Q: The target is a biotin attachment protein from Actinomycetes, possibly a single domain of it: MSEIVVPKWGLTVEEVTILEWYKKPGDPVAADEPVCLVETDKVTQEIVSQVDGTVLELLAEDGDEVPIGQPIAKLGP

The starting binder is an antibody Fv, numbered sequentially along each chain: VH: EVQLVQSGAEVKKPGASVKVSCKASGYTSTIHTIHWVRQAPGQGLEWIGGINRLIGSAKYRRKFQGRVTMTADTSTSTVYMELSSLRSEDTAVYYCTRLPTQIDDEGNDYWGQGTLVTVSS VL: DVQVTQSPSSLSASVGDRVTITCRSSQSIESGRRINLLSWYLHKPGKAPQLLIYGISNRASGVPDRFSGSGSGTDFTLTISSLQPEDFATYYCLQHLKTLATFGQGTKVEIK

In silico complex, binder last:
């Protein structure tokens, strides 16, 4: 089991807001595939998975403000 | 099946604080954010705020910013809403609930039974 | 902040009538890639609210198919195709955008 976390994009970004998930539980995910859209200080960015896997659970919901490094999804094989 | 069970009715004086609990029994992994909604007598539904109990992220309607605090205790599957500096217009039934999300394709609906908070002199 | 306005505030109708309730948001949530989280609730005195429609047009579990939702941009509609006696209630739309949610002020439906 692995996790997708909010990556650190820069020195001043401390949190993101989840705007839209592209995946739901049960969906396959490839490495480097975008999984959700976020907003950071009025700029939109996409979070990607670092690994292949299947989405087991989404830990954050649309509208959540989530700190850098926080897990937002659990993946399985 | 999921049930949201709230703490009992409260009677408070103006200026006091109230803390209402909402415990999830039969919890599943699909209920992470608990929202609080109230209805004052003769009024409509009013959203207060919500908290993601796993992440601890809370958001409040601007009207309540500074007077409301939501917290979660994951070990007991319980969330709390504390409202301070109470006024008579805060008299209402307070509900905890799950609101639909972007990824919600189940269409399930979960509400607590409601907690009456009465603010009177 | 987003303002959400329902119309009408109340209405009277007979069993079998088609009823339409509208919900207008002060901000469009269709711009770009954002998902419109608009829902409709039924609320009767002494009971918790009941979800009818989520995601603009999806019926919640167990909701009869006489209830339907539609809309886009800032204008959304709940339709009851053939009003039944148990549909006497107050109806609310809920807009959930980003981290904020806002209920409309409600529409009371009275059955003659």
């Amino acid at each position: 089991m692995s996790e997708i976390v909010v990556p650190k994009w820069g020195l001043t970004v401390e949190e993101v807001t989840i705007l839209e998930w592209y995946k739901k539980p049960g969906d396959p995910v490839a490495a480097d595939e975008p999984v959700c859209l976020v907003e950071t200080d009025k700029v939109t960015q996409e979070i990607v998975s670092q690994v292949d896997g299947t989405v087991l659970e989404l830990l954050a919901e649309d509208g959540d403000e989530v700190p850098i490094g926080q897990p937002i999804a659990k993946l399985g094989p | 099946e999921v049930q949201l069970v709230q703490s009992g009715a409260e009677v408070k004086k103006p200026g006091a604080s109230v803390k209402v609990s909402c415990k999830a029994s039969g919890y599943t992994s699909t209920i992470h954010t608990i929202h609080w909604v109230r209805q004052a007598p003769g009024q409509g539904l009013e959203w207060i705020g919500g908290i993601n109990r796993l992440i601890g992220s809370a958001k409040y309607r601007r009207k309540f910013q500074g007077r409301v605090t939501m917290t979660a205790d994951t070990s007991t599957s319980t969330v709390y809403m504390e409202l301070s500096s109470l006024r008579s217009e805060d008299t209402a039934v307070y509900y905890c609930t799950r609101l639909p999300t972007q990824i919600d394709d189940e269409g399930n609906d979960y509400w607590g039974q409601g907690t009456l908070v009465t603010v009177s002199s | 902040d987003v303002q959400v306005t329902q119309s009408p505030s109340s209405l009277s109708a007979s069993v079998g009538d088609r009823v339409t309730i509208t919900c207008r948001s002060s901000q469009s949530i269709e711009s770009g890639r954002r998902i419109n989280l608009l829902s409709w609730y039924l609320h009767k005195p002494g009971k918790a609210p009941q979800l009818l429609i989520y995601g603009i047009s999806n019926r919640a579990s167990g909701v009869p198919d006489r209830f339907s939702g539609s809309g886009s941009g800032t204008d959304f509609t709940l339709t009851i195709s053939s009003l039944q006696p148990e549909d006497f209630a107050t109806y609310y739309c809920l807009q959930h955008l980003k981290t904020l949610a806002t209920f409309g002020q409600g529409t009371k439906v009275e059955i003659k």

How does it sit?

A: All structures and outcomes here are computed predictions, untested by experiment. The heavy-chain loops cover the target's largely acidic stretch from E57 to E65 and reach W21, while light-chain K98 pairs with target E39.

Q: What happens in the first trial, with heavy-chain T33D and light-chain R33Y?

A: T33, in CDR-H1, hydrogen-bonds to target E61, and R33, in CDR-L1, grazes target E20. The predicted loss is large, with no reliable pose. Aspartate may repel E61, though either mutation could be responsible.

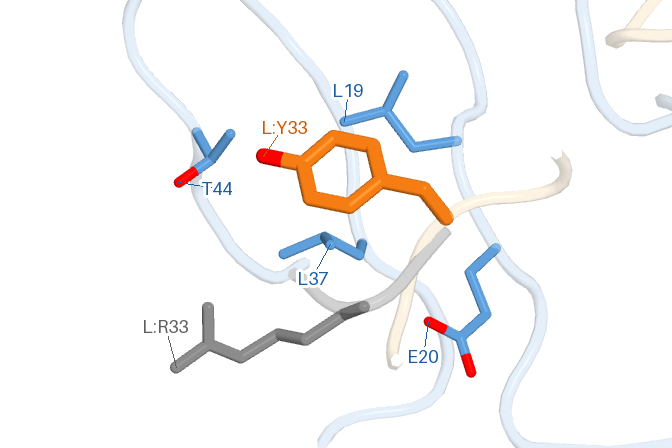
Light-chain R33Y is laid onto the earlier pose, with the old side chain gray, the new one orange, and target L19, E20, L37 and T44 blue. Here and below, any dashes link polar atoms that lie close in one sampled model; the description keeps to bonds found in a majority of the models.

Q: And heavy-chain I55L with light-chain I35Y and K98R?

A: I55, in CDR-H2, rests against target A60 and Q70, I35 has no steady partner, and K98, in CDR-L3, bridges to target E39. The predicted effect is negative. The pose is too uncertain to show why.

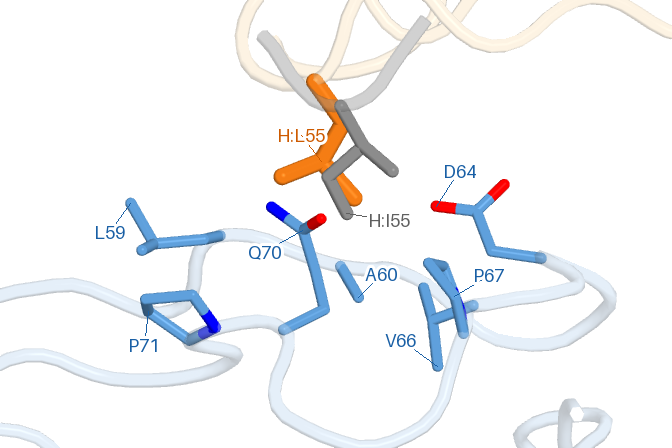
Heavy-chain I55L is shown near target A60, V66 and Q70.

Q: What about heavy-chain S29R and T101Y?

A: S29 brushes target E57, and T101 skims E61 and D62. A large predicted loss follows, without a dependable pose. These small residues may occupy places with little room for bulk.

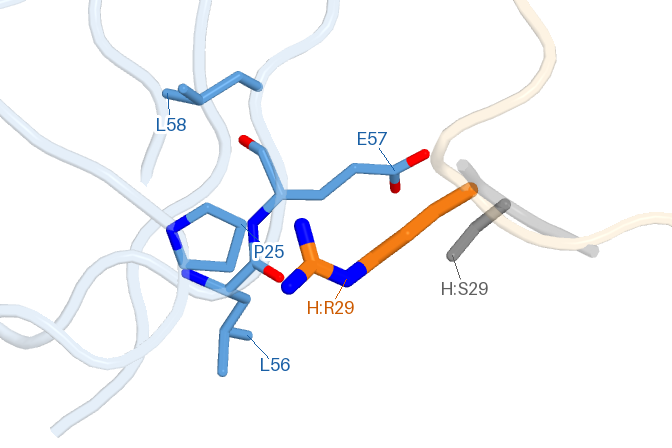
Heavy-chain S29R is overlaid on the earlier pose near target E57 and L58.

Q: How do heavy-chain L54N and light-chain K98L fare?

A: L54 lightly touches target E57 and L59, while K98 has its salt bridge. This is a predicted loss, and the placement is unclear. Leucine cannot pair with E39's charge, which may contribute.

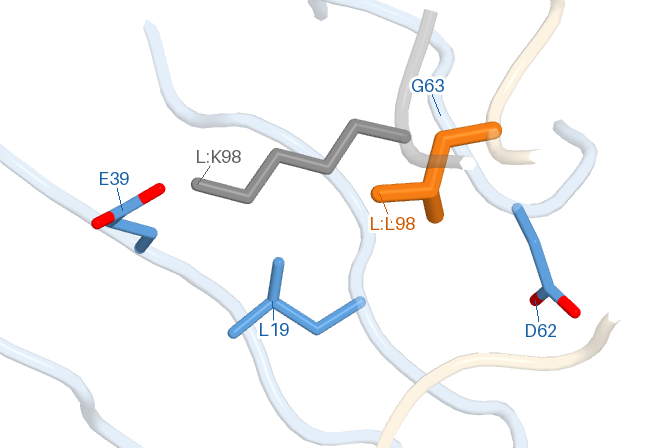
Light-chain K98L appears beside target L19 and E39.

Q: And heavy-chain I103R with light-chain T99L?

A: I103, in CDR-H3, lies against target W21 and L58, and T99 against G63. The predicted effect is negative. No trustworthy pose emerges, but arginine plausibly suits that hydrophobic patch poorly.

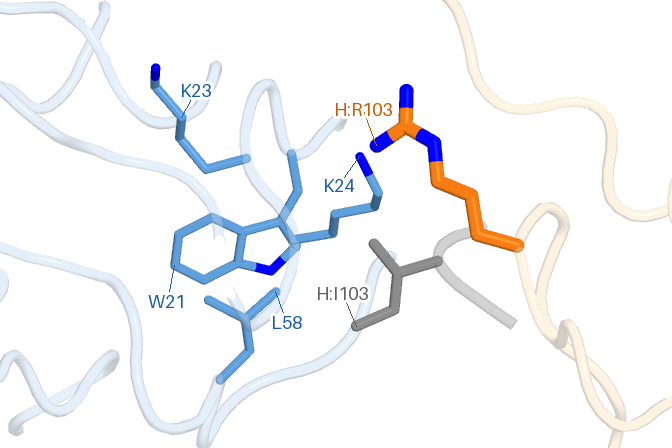
Heavy-chain I103R is overlaid on the earlier pose near target W21, K24 and L58.

Q: What comes of heavy-chain I55M and light-chain L37Y?

A: I55 contacts target A60 and Q70, and L37 just reaches D62. The predicted effect is neutral, so the start remains the working design. M55 meets target L59, A60 and D64, while Y37 finds no steady partner. Added contacts with target E61 may offset those lost elsewhere with E65 and L58.

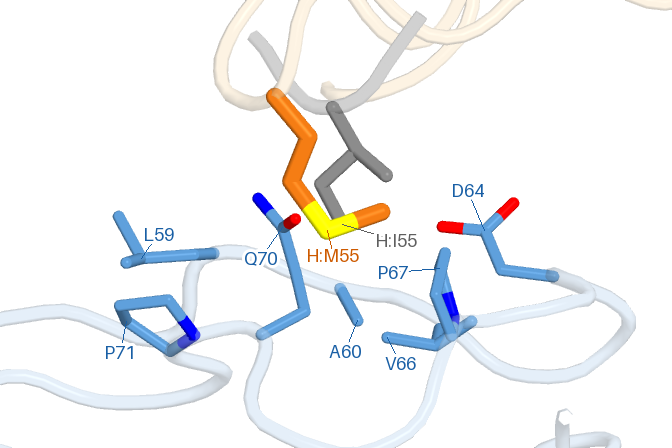
Heavy-chain I55M is shown with target L59, A60 and D64.

Q: What about heavy-chain Q102S with light-chain I35H?

A: Q102, in CDR-H3, leans on target E20, hydrogen-bonds to the W21 backbone and bonds through its own backbone to D62. I35 has no lasting contact. The predicted gain is large, and both mutations enter the working design.

S102 keeps those interactions and adds a hydrogen bond to D62, while H35 only grazes E20. A short hydroxyl side chain probably fits well beside this carboxylate, although the trial does not separate the mutations.

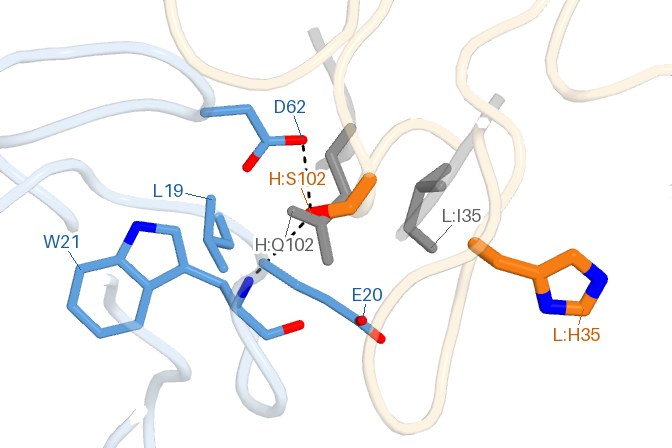
Heavy-chain Q102S and light-chain I35H appear with target E20, W21 and D62.

Q: And heavy-chain H32Y with light-chain G32Y and R34L?

A: H32 hydrogen-bonds to target E57 and the L58 backbone, and also contacts L59 and E61. G32 skims target E20 and L37, and R34 holds E20 by packing and a backbone hydrogen bond. The predicted effect is strongly negative. The pose is unresolved, so crowding by the tyrosines is only a guess.

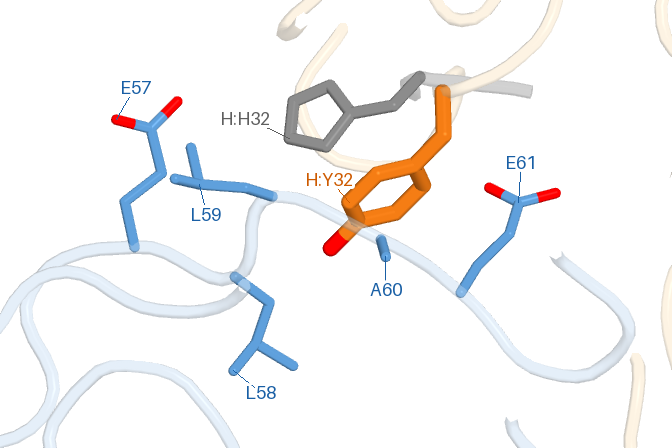
Heavy-chain H32Y is shown along target E57 to E61.

Q: How about heavy-chain H32F and I103L with light-chain R33E?

A: H32 has those same bonds, and I103 now touches target W21 and K24. R33 contacts target E20 and Y22 and forms a salt bridge with E46. The result is a large predicted loss. F32 touches L58 and E61 without hydrogen bonds, L103 rests on W21 and L58, and E33 disengages. Losing polar bonds while adding negative charge near an acidic surface is the likely cost.

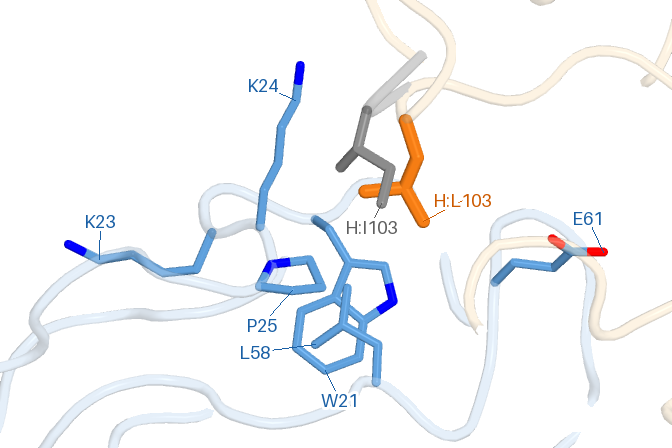
Heavy-chain I103L appears among target W21, K24 and L58.

Q: What do light-chain H35I and H96R do?

A: H35 grazes target E20, and H96, in CDR-L3, only brushes D62 and G63. The predicted effect is positive, and both carry forward. The restored I35 packs against E20, and R96 hydrogen-bonds to the D62 backbone. Arginine's reach and charge may suit this acidic loop. The reversion also suggests that heavy-chain S102 drives the earlier gain.

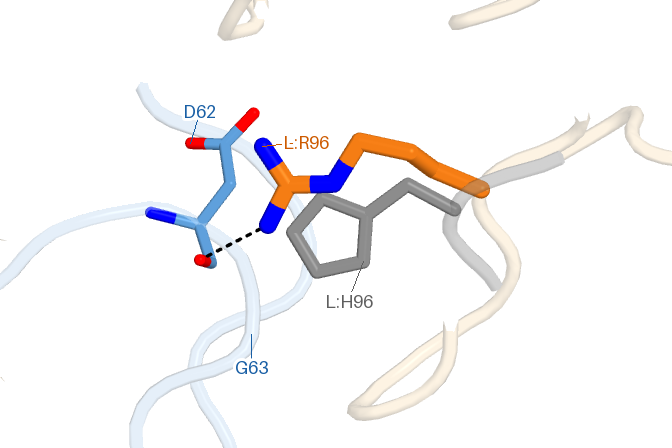
Light-chain H96R is shown beside target D62 and G63.

Q: And heavy-chain T33V with L54F?

A: T33 bonds to target D64 and, through its backbone, to E61, while L54 rests on L59. This brings a predicted loss. V33 touches E61 without those bonds, F54 has no stable contact, and heavy-chain K59 shifts its salt bridge from target E65 to D64. The missing hydroxyl or the bulky ring could be the cause.

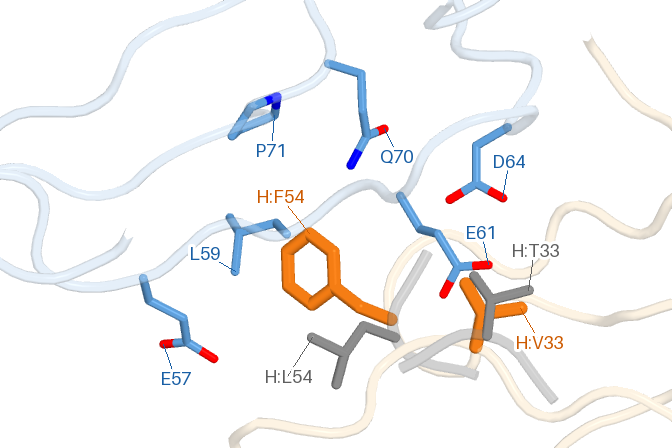
Heavy-chain T33V and L54F appear with target L59, E61 and D64.

Q: What about heavy-chain L54V, I55M and S57I?

A: In CDR-H2, L54 touches target L59, I55 covers A60, V66 and Q70, and S57 bonds to the E65 backbone. There is a predicted gain, and all three join the working design. V54 eases away from L59, M55 adds L59 to its predecessor's contacts, and I57 settles on V66. Broader hydrophobic packing may outweigh the lost hydrogen bonds, including heavy-chain T33's to target D64. I55M also appears in a neutral trial, so it cannot take sole credit.

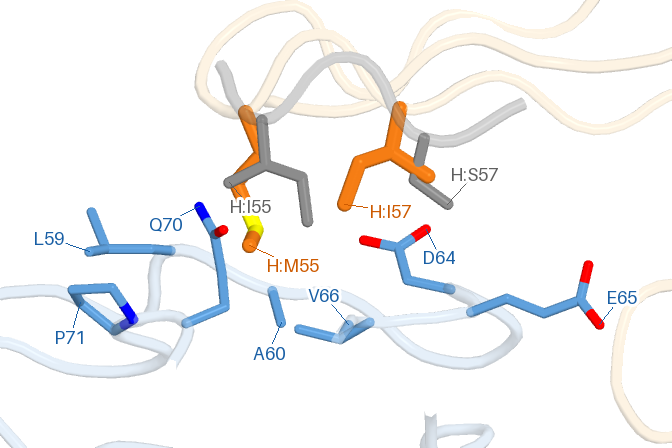
Heavy-chain I55M and S57I are shown with target L59, A60, V66 and Q70.

Q: How do heavy-chain I103Q and light-chain K98V fare?

A: I103 nestles among target W21, K24 and L58, and K98 pairs with E39. The predicted loss is large. Q103 still meets W21 and L58 and gains hydrogen bonds to K23 and K24, while V98 touches target T17 instead of E39. The new bonds may not repay a lost salt bridge and a polar group in a hydrophobic patch.

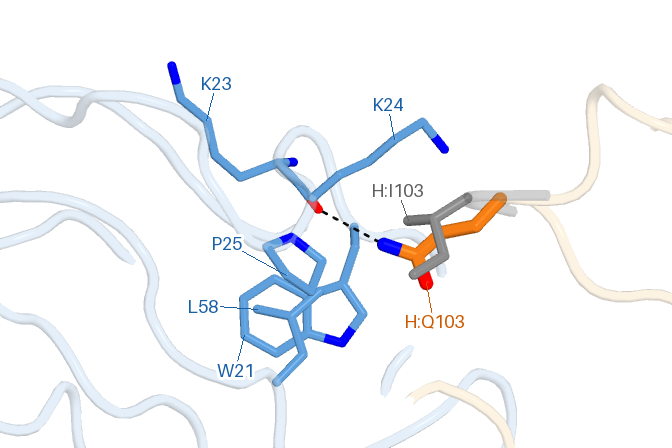
Heavy-chain I103Q appears with target W21, K23, K24 and L58.

Q: And heavy-chain H32K with light-chain K98R?

A: H32 bonds to target E57 and the L58 backbone, and K98 bridges to E39. The prediction is essentially unchanged, so the working design stays. K32 forms a salt bridge with E57, and R98 keeps the one with E39. Both seem to preserve a suitable partner for a carboxylate.

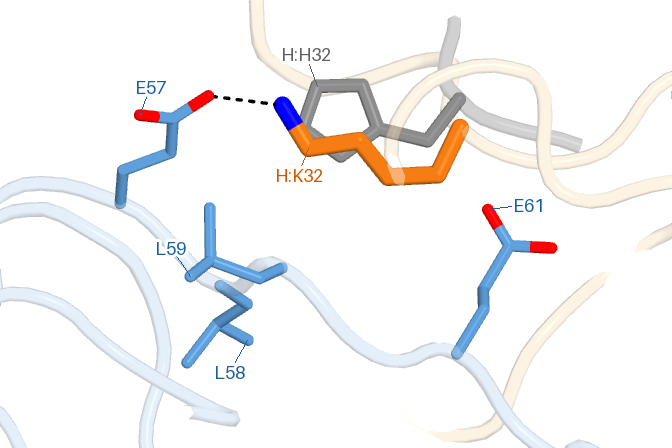
Heavy-chain H32K is shown near target E57, L58 and E61.

Q: What happens with light-chain I35L and R96Q?

A: I35 holds target E20 by packing and a backbone hydrogen bond, and R96 bonds to the D62 backbone. The predicted effect is sharply negative. L35 moves to target L19, D62 and G63, Q96 loses steady contact, and heavy-chain H32 loses its bond to E57. Altered branching and lost charge may together unsettle the wider interface.

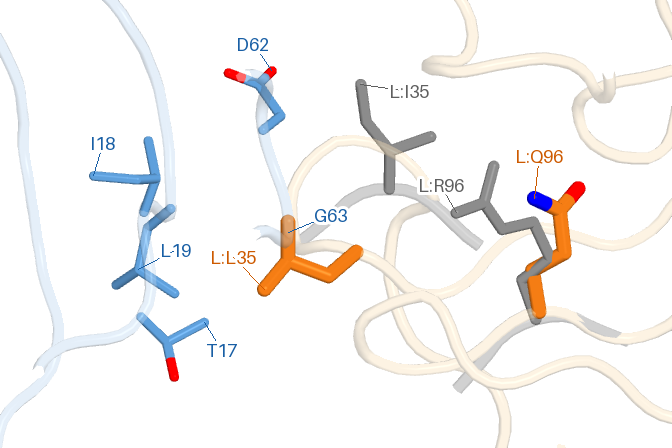
Light-chain I35L and R96Q appear near target L19, D62 and G63, with the old binder laid onto the new pose.

Q: Which design ranks best overall?

A: The one carrying heavy-chain L54V, I55M, S57I and Q102S with light-chain H96R, a large predicted gain over the start with a confidently modelled interface: VH: EVQLVQSGAEVKKPGASVKVSCKASGYTSTIHTIHWVRQAPGQGLEWIGGINRVMGIAKYRRKFQGRVTMTADTSTSTVYMELSSLRSEDTAVYYCTRLPTSIDDEGNDYWGQGTLVTVSS VL: DVQVTQSPSSLSASVGDRVTITCRSSQSIESGRRINLLSWYLHKPGKAPQLLIYGISNRASGVPDRFSGSGSGTDFTLTISSLQPEDFATYYCLQRLKTLATFGQGTKVEIK

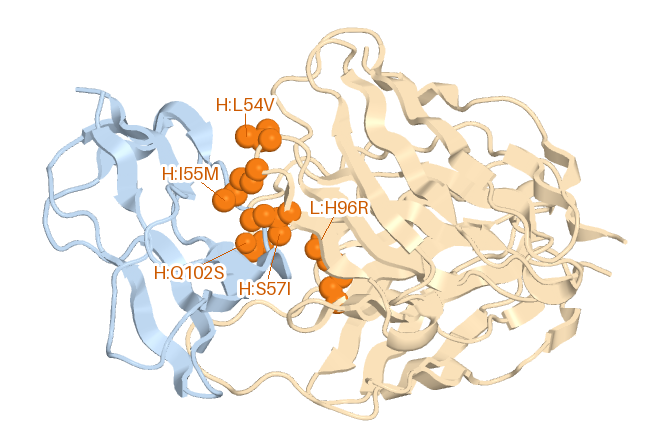
The final complex shows the target in pale blue, the binder in pale orange, and side chains that differ from the start as orange spheres.

Q: What does this target want from a binder?

A: The predictions favor hydrogen-bond donors and positive charges facing its acidic residues. Heavy-chain H32, T33, N52 and a small S102 meet target E57, E61, D64 and D62, respectively. Light-chain R33, R96 and K98 meet E46, the D62 backbone and E39. Lysine at heavy-chain 32 and arginine at light-chain 98 are tolerated together.

They also favor hydrophobic side chains alongside these: heavy-chain I103 on target W21 and L58, heavy-chain M55 and I57 around V66, and light-chain I35 against E20.

Because the mutations come in groups, individual warnings are tentative. The predictions lean against adding acidic residues near the target's own, putting bulky aromatics at the interface edges, making heavy-chain 103 polar, or removing the positive charges at light-chain 33, 96 and 98.